Designing a minibinder against a PadR family regulator

This site on a PadR family transcriptional regulator from Bacillota poses a mixed chemical problem. Tyrosine rings and prolines lie among acidic and basic side chains and exposed backbone, so a binder has to cover nonpolar surface while finding partners for the polar groups it shields from water.

Target sequence: MNPQFKKGVLELCVLVLVKQKDQYGYELAQNLTNQIAIAEGSLYPLLRRMTKDQYLRTYTAKSSEGPPRKYYQLSDLGEKYMEELISEWNVFQGSVNNLIKEATEG

Starting binder, a helical design of 78 residues: SDFEQMANDLLSGVAGASEAEIERMRRFLIRVVRLYLGDEKLVRSFVRALESAKSLREKKTVFRKFIRVFRRLMRASQ

Structure prediction before any mutation:
């Protein structure tokens, strides 16, 4: 898979997941793995970069025991970026689906 | 830094973890150890230690130990 395409798809998945609820890194890794077969090790660098780019905000919260959890929250900039990625995905998906339809339906 | 955050996330999740949650965390940690260290002996040691644990409390103790081992090895590889 093209690395830049894979990165954009992972970014979209992260944004969609955090829009549903604020999540910490392990939680995001589990939710992504349930939906998509991706390497969990690539997620944490991605989260750091998305936070640096201000698509995500972070806050810490107490866990029941152990160290505080770092939660990722969708920012206003992140929501705008997510909308752009959804639009791009829909165009791409539509184009691919049209090619498949032409090959299989005549 | 990214492995430090990963280790902290796992440690924070162990305290309240059920048997099922420990099993999911085990699978995650094994994949991470393979990815970053490529150390099958460490993976087998971890699995054996967890299988030997008789209670959820003991499993949590073993799991915390292996998260700390992972973190130590990653620091040494930096």
């Amino acid at each position: 898979m093209n690395p830049q395409f894979k990165k954009g798809v992972l970014e979209l998945c992260v944004l969609v997941l955090v829009k549903q609820k604020d999540q910490y890194g392990y939680e995001l890794a589990q939710n992504l793995t349930n939906q998509i077969a991706i390497a969990e090790g690539s997620l944490y660098p991605l989260l750091r970069r998305m936070t640096k780019d201000q698509y995500l905000r972070t806050y810490t919260a107490k866990s029941s025991e152990g160290p505080p959890r770092k939660y990722y929250q969708l920012s206003d900039l992140g929501e705008k970026y997510m909308e752009e990625l959804i639009s791009e995905w829909n165009v791409f998906q539509g184009s691919v689906n049209n090619l498949i339809k032409e090959a299989t339906e005549g | 830094s990214d492995f430090e955050q990963m280790a902290n996330d796992l440690l924070s999740g162990v305290a309240g973890a059920s048997e099922a949650e420990i099993e999911r965390m085990r699978r995650f940690l094994i994949r991470v150890v393979r990815l970053y260290l490529g150390d099958e002996k460490l993976v087998r040691s971890f699995v054996r230690a967890l299988e030997s644990a008789k209670s959820l409390r003991e499993k949590k103790t073993v799991f915390r130990k292996f998260i700390r081992v992972f973190r130590r090895l990653m620091r040494a590889s930096q």

All structures here are generated by a model, and every effect on binding is predicted from them rather than measured. Each variant is made by mutating the best design so far.

Does S12L, in the binder's first helix, make binding tighter or looser than in the starting design?

Result: Looser, by prediction. Serine touches target P67 and hydrogen bonds to target R69 through both backbone and side chain. Leucine touches both residues but makes neither bond, and binder L11 and A15 lose their contacts with target P67 and E65. A larger, nonpolar group seems to fit this loop poorly, and serine stays.

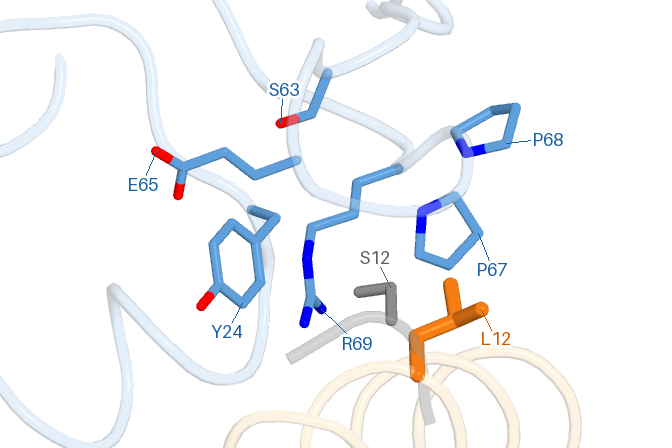
S12L near target E65, P67 and R69, with the old side chain gray, the new one orange and target residues blue. Only one of the repeated predictions is pictured each time, with dashes for its possible hydrogen bonds; only those that persist from model to model count as bonds in the text.

Consider V14A in the first helix with M25A in the second. Do they raise, lower or preserve binding?

Result: They lower predicted binding sharply and are dropped. Binder M25 lies against target Y26 and hydrogen bonds to it through its own backbone, while V14 has no steady target contact. The variant cannot be placed reliably. Lost cover for Y26 or weaker packing within the binder could be responsible, but neither mutation is isolated.

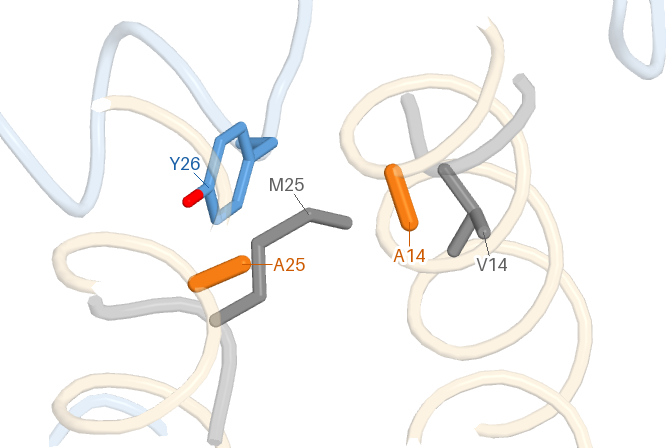
M25A and V14A, shown with target Y26.

Where does L35E, in the second helix, stand relative to the best design so far?

Result: Ahead in predicted binding, so it is carried forward. Leucine only rests against target G41, whereas glutamate hydrogen bonds to its backbone. Glycine leaves the main chain accessible, which probably makes a polar partner more useful here than a hydrocarbon.

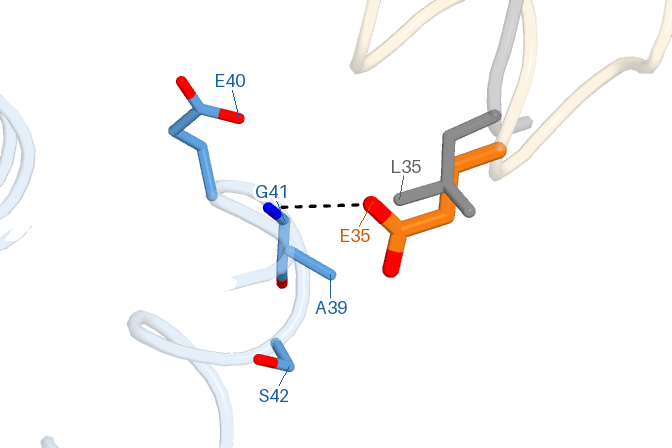
L35E beside target A39, E40, G41 and S42.

Do D9N and L10E, neighbours in the first helix, impair binding?

Result: Yes, predicted binding suffers greatly, and neither is kept. Binder D9 touches target Y24 and Y44 and hydrogen bonds to Y44 and the backbone of G25 and Y26, while binder L10 covers Y26. The variant has no dependable modelled position. Removing one charge or placing another against a ring could each be costly.

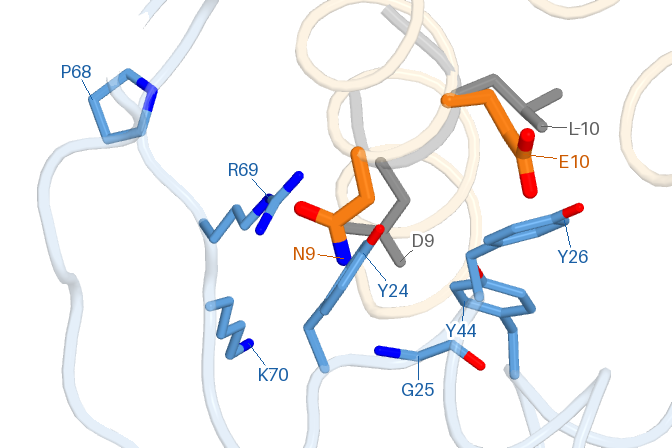
D9N and L10E laid onto the earlier design's pose, near target Y24, G25, Y26 and Y44.

With D9N alone, does the binder hold the target more tightly or more loosely?

Result: Far more loosely, the model predicts, so aspartate stays. Again no reliable arrangement replaces the bonds to target G25, Y26 and Y44, even with binder L10 intact. Asparagine is similar in size but neutral, and trades an acceptor oxygen for a donor group. The backbone at the start of this target helix probably needs a carboxylate.

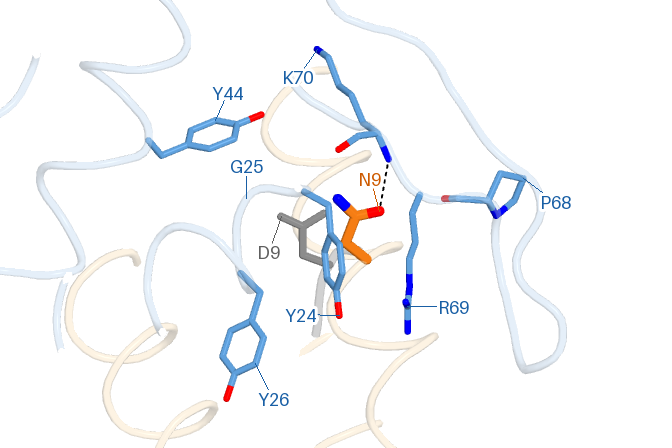
D9N among target Y24, G25, Y26 and Y44.

Consider R24K in the second helix with T61R in the fourth. Is binding raised, lowered or preserved?

Result: Preserved, as computed, and the pair is not adopted. Either basic residue at binder position 24 only grazes target Y26 and Q30, and position 61 has no steady target contact before or after.

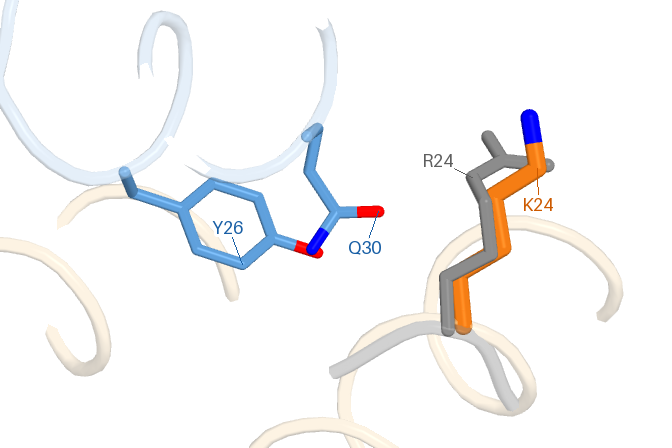
R24K near target Y26 and Q30.

How does A15Q in the first helix, with E35T in the second, compare with the best design so far?

Result: It falls behind in predicted binding and is set aside. Glutamine touches target E65 as alanine does, but threonine loses the bond to the target G41 backbone, and binder S12 stops leaning on target R69. Threonine may be too short to reach G41, though either mutation could contribute.

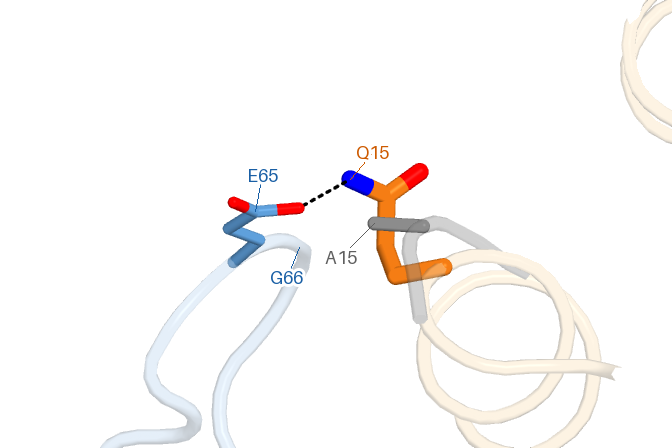
A15Q beside target E65 and G66.

Does pairing A15M with E21M, in the second helix, impair binding?

Result: Yes, modelled binding weakens, and both are discarded. M15 reaches target G66 as well as E65, while binder position 21 still only brushes target Y26. Binder S12 gains a bond to the target P67 backbone but loses its packing against R69. These mixed changes do not clearly explain the decline.

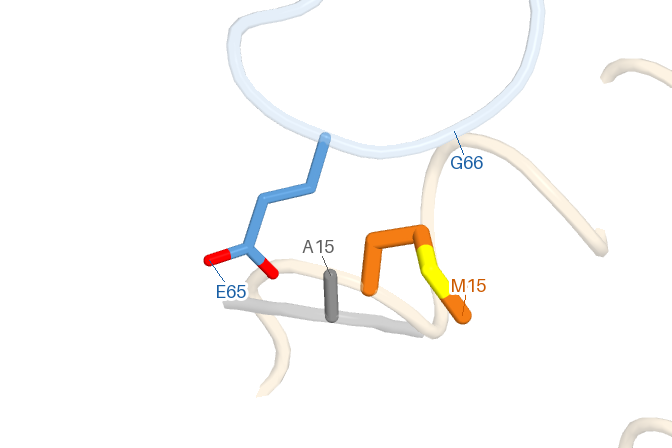
A15M beside target E65 and G66.

Is binding tighter or looser with R24K by itself?

Result: Neither; it is predicted to be about the same, and arginine stays. Lysine keeps the positive charge and the glancing contact with target Y26 and Q30, as suits a position on the rim of the interface.

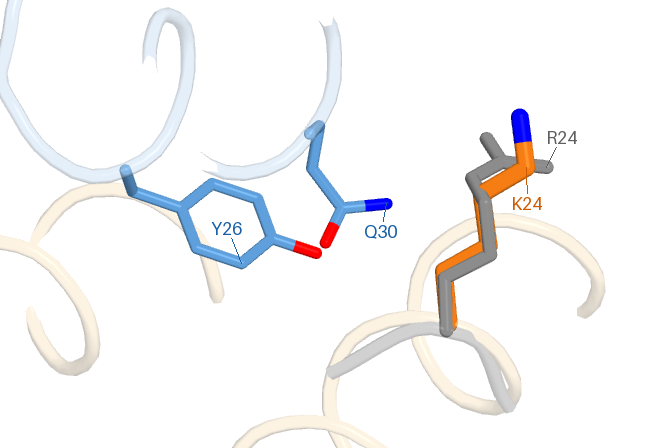
R24K with target Y26 and Q30.

Consider S12Y in the first helix. Does it raise, lower or preserve binding?

Result: It lowers predicted binding greatly and is rejected. Tyrosine touches target S63 as well as P67 and R69, but gives up serine's hydrogen bonds to R69. Together with S12L, this suggests that the loop needs a small polar partner, and that a hydroxyl on a bulky ring is no substitute.

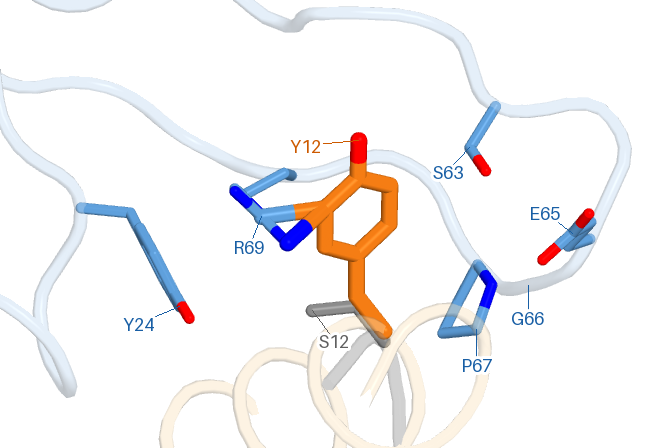
S12Y near target S63, P67 and R69.

Where does G13A in the first helix, with M25V in the second, leave the binder?

Result: Ahead in computed binding, and both mutations join L35E. Glycine scarcely meets target Y24 and R69, whereas alanine settles against target Y26. Valine keeps methionine's contact and backbone hydrogen bond with Y26, although binder S12 loses its packing against target R69. Alanine may steady the helix and help enclose the ring, but the gain cannot be assigned to either mutation alone.

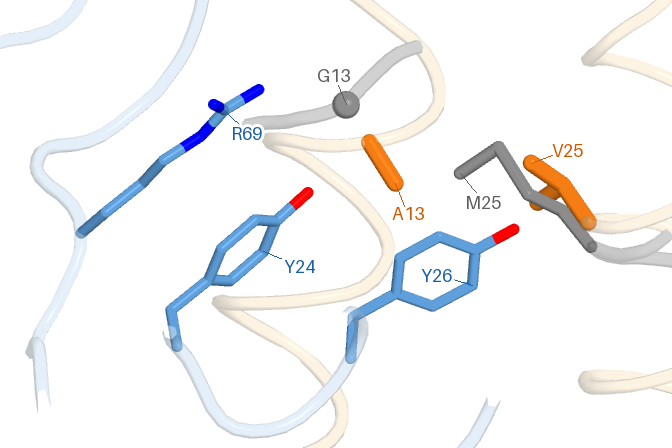
G13A and M25V with target Y24, Y26 and R69.

Do S45A in the third helix and S77Q in the fourth impair binding?

Result: No, predicted binding is left intact. Neither position has a steady target contact with its old or new side chain, and neither mutation is carried forward.

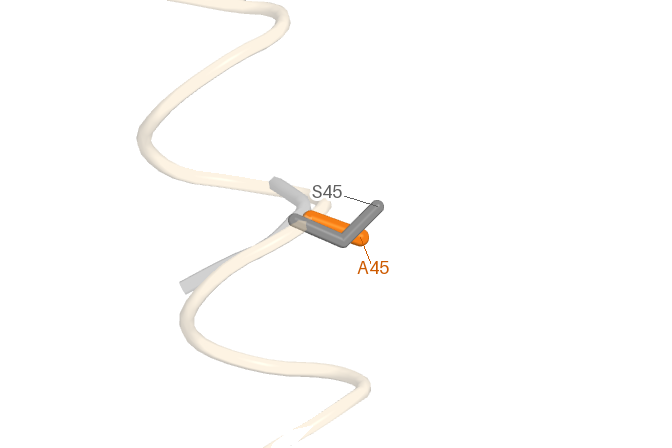
S45A, with no target residue close enough to draw.

Do N8D in the first helix and E51D in the third tighten or loosen binding?

Result: Neither; the variant is expected to bind about as well and is not adopted. Binder N8 touches target P67 and hydrogen bonds to the P68 backbone, while D8 only skims P67. Position 51 makes no steady contact either way. The bond to P68 therefore appears dispensable.

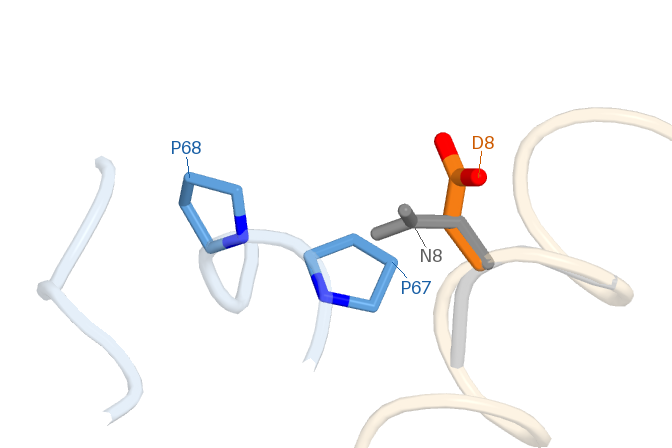
N8D beside target P67 and P68.

Consider F28R in the second helix. Does binding rise, fall or hold?

Result: It falls in the prediction, so phenylalanine stays. Its ring lies against target Y26, A29 and E40. Arginine still touches Y26 and A29, and adds hydrogen bonds to target Q30, T33 and the A29 backbone, plus a salt bridge to E40. However, binder D9 loses its bond to the Y26 backbone, and binder V25 loses both its bond and its packing with Y26. The new polar links apparently cannot repay that disturbance.

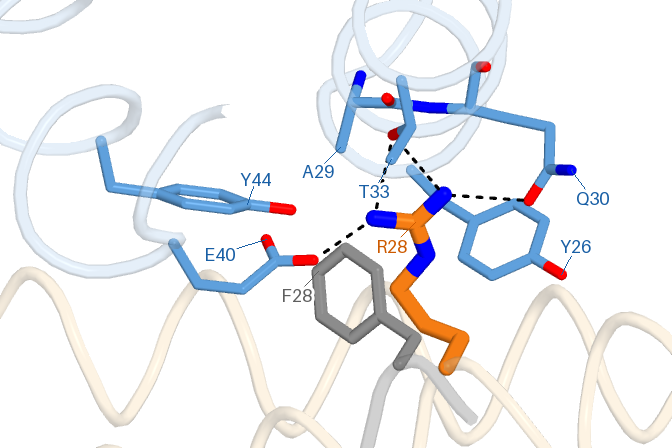
F28R among target Y26, A29, Q30, T33 and E40.

Where does R24K stand when joined by V69R in the fourth helix?

Result: Level with the best design so far in predicted binding, and the pair is not kept. Binder position 24 again just brushes target Y26 and Q30, and neither valine nor arginine at binder position 69 finds a steady partner on the target.

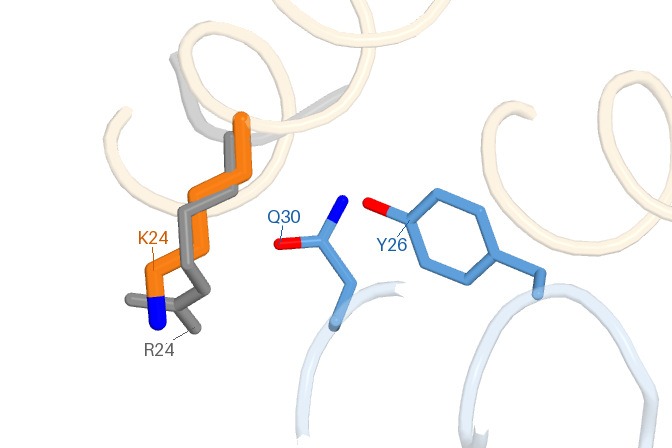
R24K alongside target Y26 and Q30.

Does L56I, in the fourth helix, impair binding?

Result: No, modelled binding is about unchanged, and leucine is retained. Neither isomer steadily contacts the target. Elsewhere, binder S12 regains its packing against target R69 while binder V25 loses its packing against target Y26, with no evident net effect.

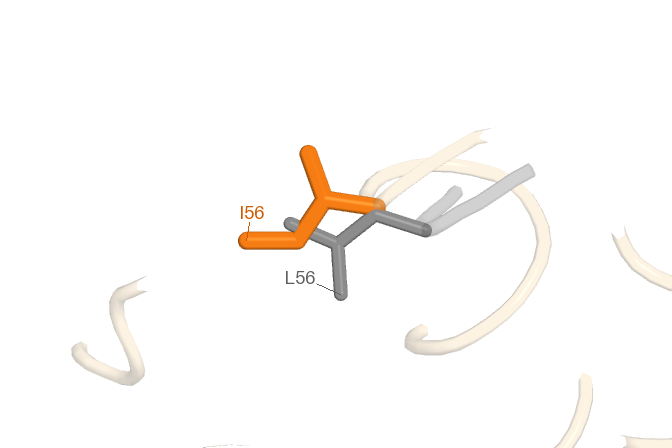
L56I, with no target residue near enough to show.

Does D9H, in the first helix, give a tighter or a looser binder?

Result: A much looser one, by prediction, and it is dropped. Aspartate bonds to target G25, Y26 and Y44, whereas the histidine variant finds no trustworthy placement. Histidine is bulkier and usually neutral, so this agrees with D9N in suggesting a need for a compact, negatively charged group.

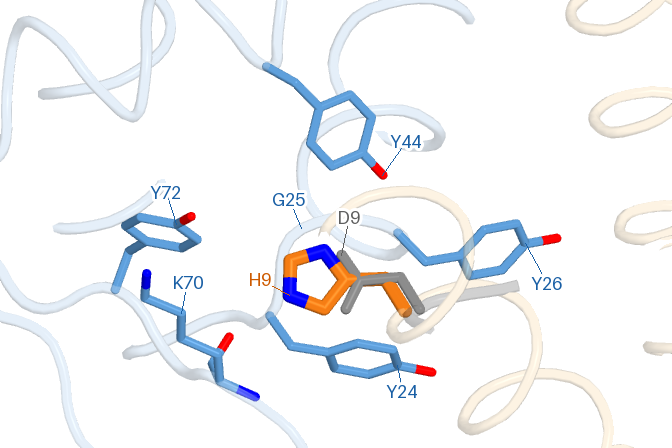
D9H among target Y24, G25, Y26 and Y44.

Consider S12Q in the first helix with R31N in the second. Do they raise, lower or preserve binding?

Result: They lower predicted binding and are not kept. Glutamine retains serine's hydrogen bonds to target R69 and the P67 backbone, while asparagine replaces the salt bridge to target E40 with a hydrogen bond. Binder N8 loses its bond to target P68, and binder V25 its packing against target Y26. Added bulk at position 12, lost charge at 31, or both may be responsible.

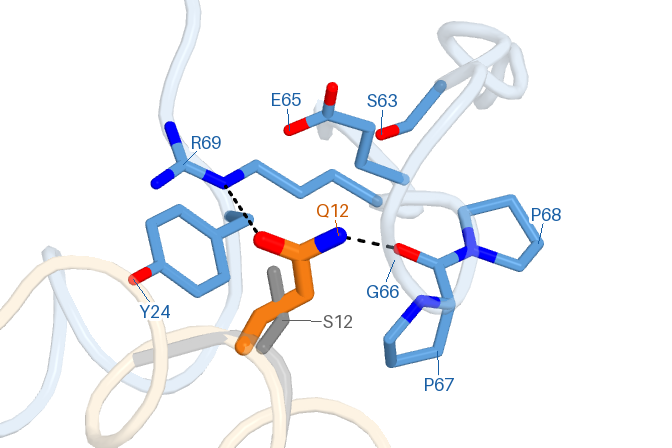
S12Q near target P67, P68 and R69.

The best design overall carries G13A, M25V and L35E. It is predicted to bind far better than the starting design, and its interface is modelled with confidence.

Final sequence: SDFEQMANDLLSAVAGASEAEIERVRRFLIRVVREYLGDEKLVRSFVRALESAKSLREKKTVFRKFIRVFRRLMRASQ

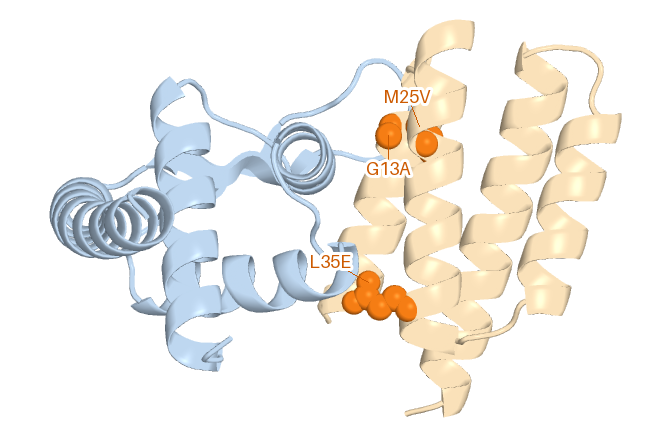
The whole final complex, with the target pale blue, the binder pale orange and the side chains that differ from the start as orange spheres.

The predictions favor a binder whose first two helices surround target Y26 and satisfy nearby backbone groups. Binder position 9 needs aspartate, bonded to target Y44 and the backbone of G25 and Y26. Nonpolar binder residues L10, A13, V25 and F28 cover the Y26 ring, with A13 and V25 supported as a pair. A small serine at position 12 suits target P67 and R69, and glutamate at 35 reaches the target G41 backbone. Binder R31 and D2 form salt bridges with target E40 and R48, respectively, though neither is tested alone.

The predictions argue against asparagine or histidine at binder position 9, bulk at 12, arginine at 28, and trimming 14 and 25 to alanine together. Larger residues at 15 also fare worse, but appear only alongside other mutations. The changes tried at position 24 and in the third and fourth helices make little difference. Extra hydrogen bonds appear to be a poor trade when they loosen the fit around target Y26.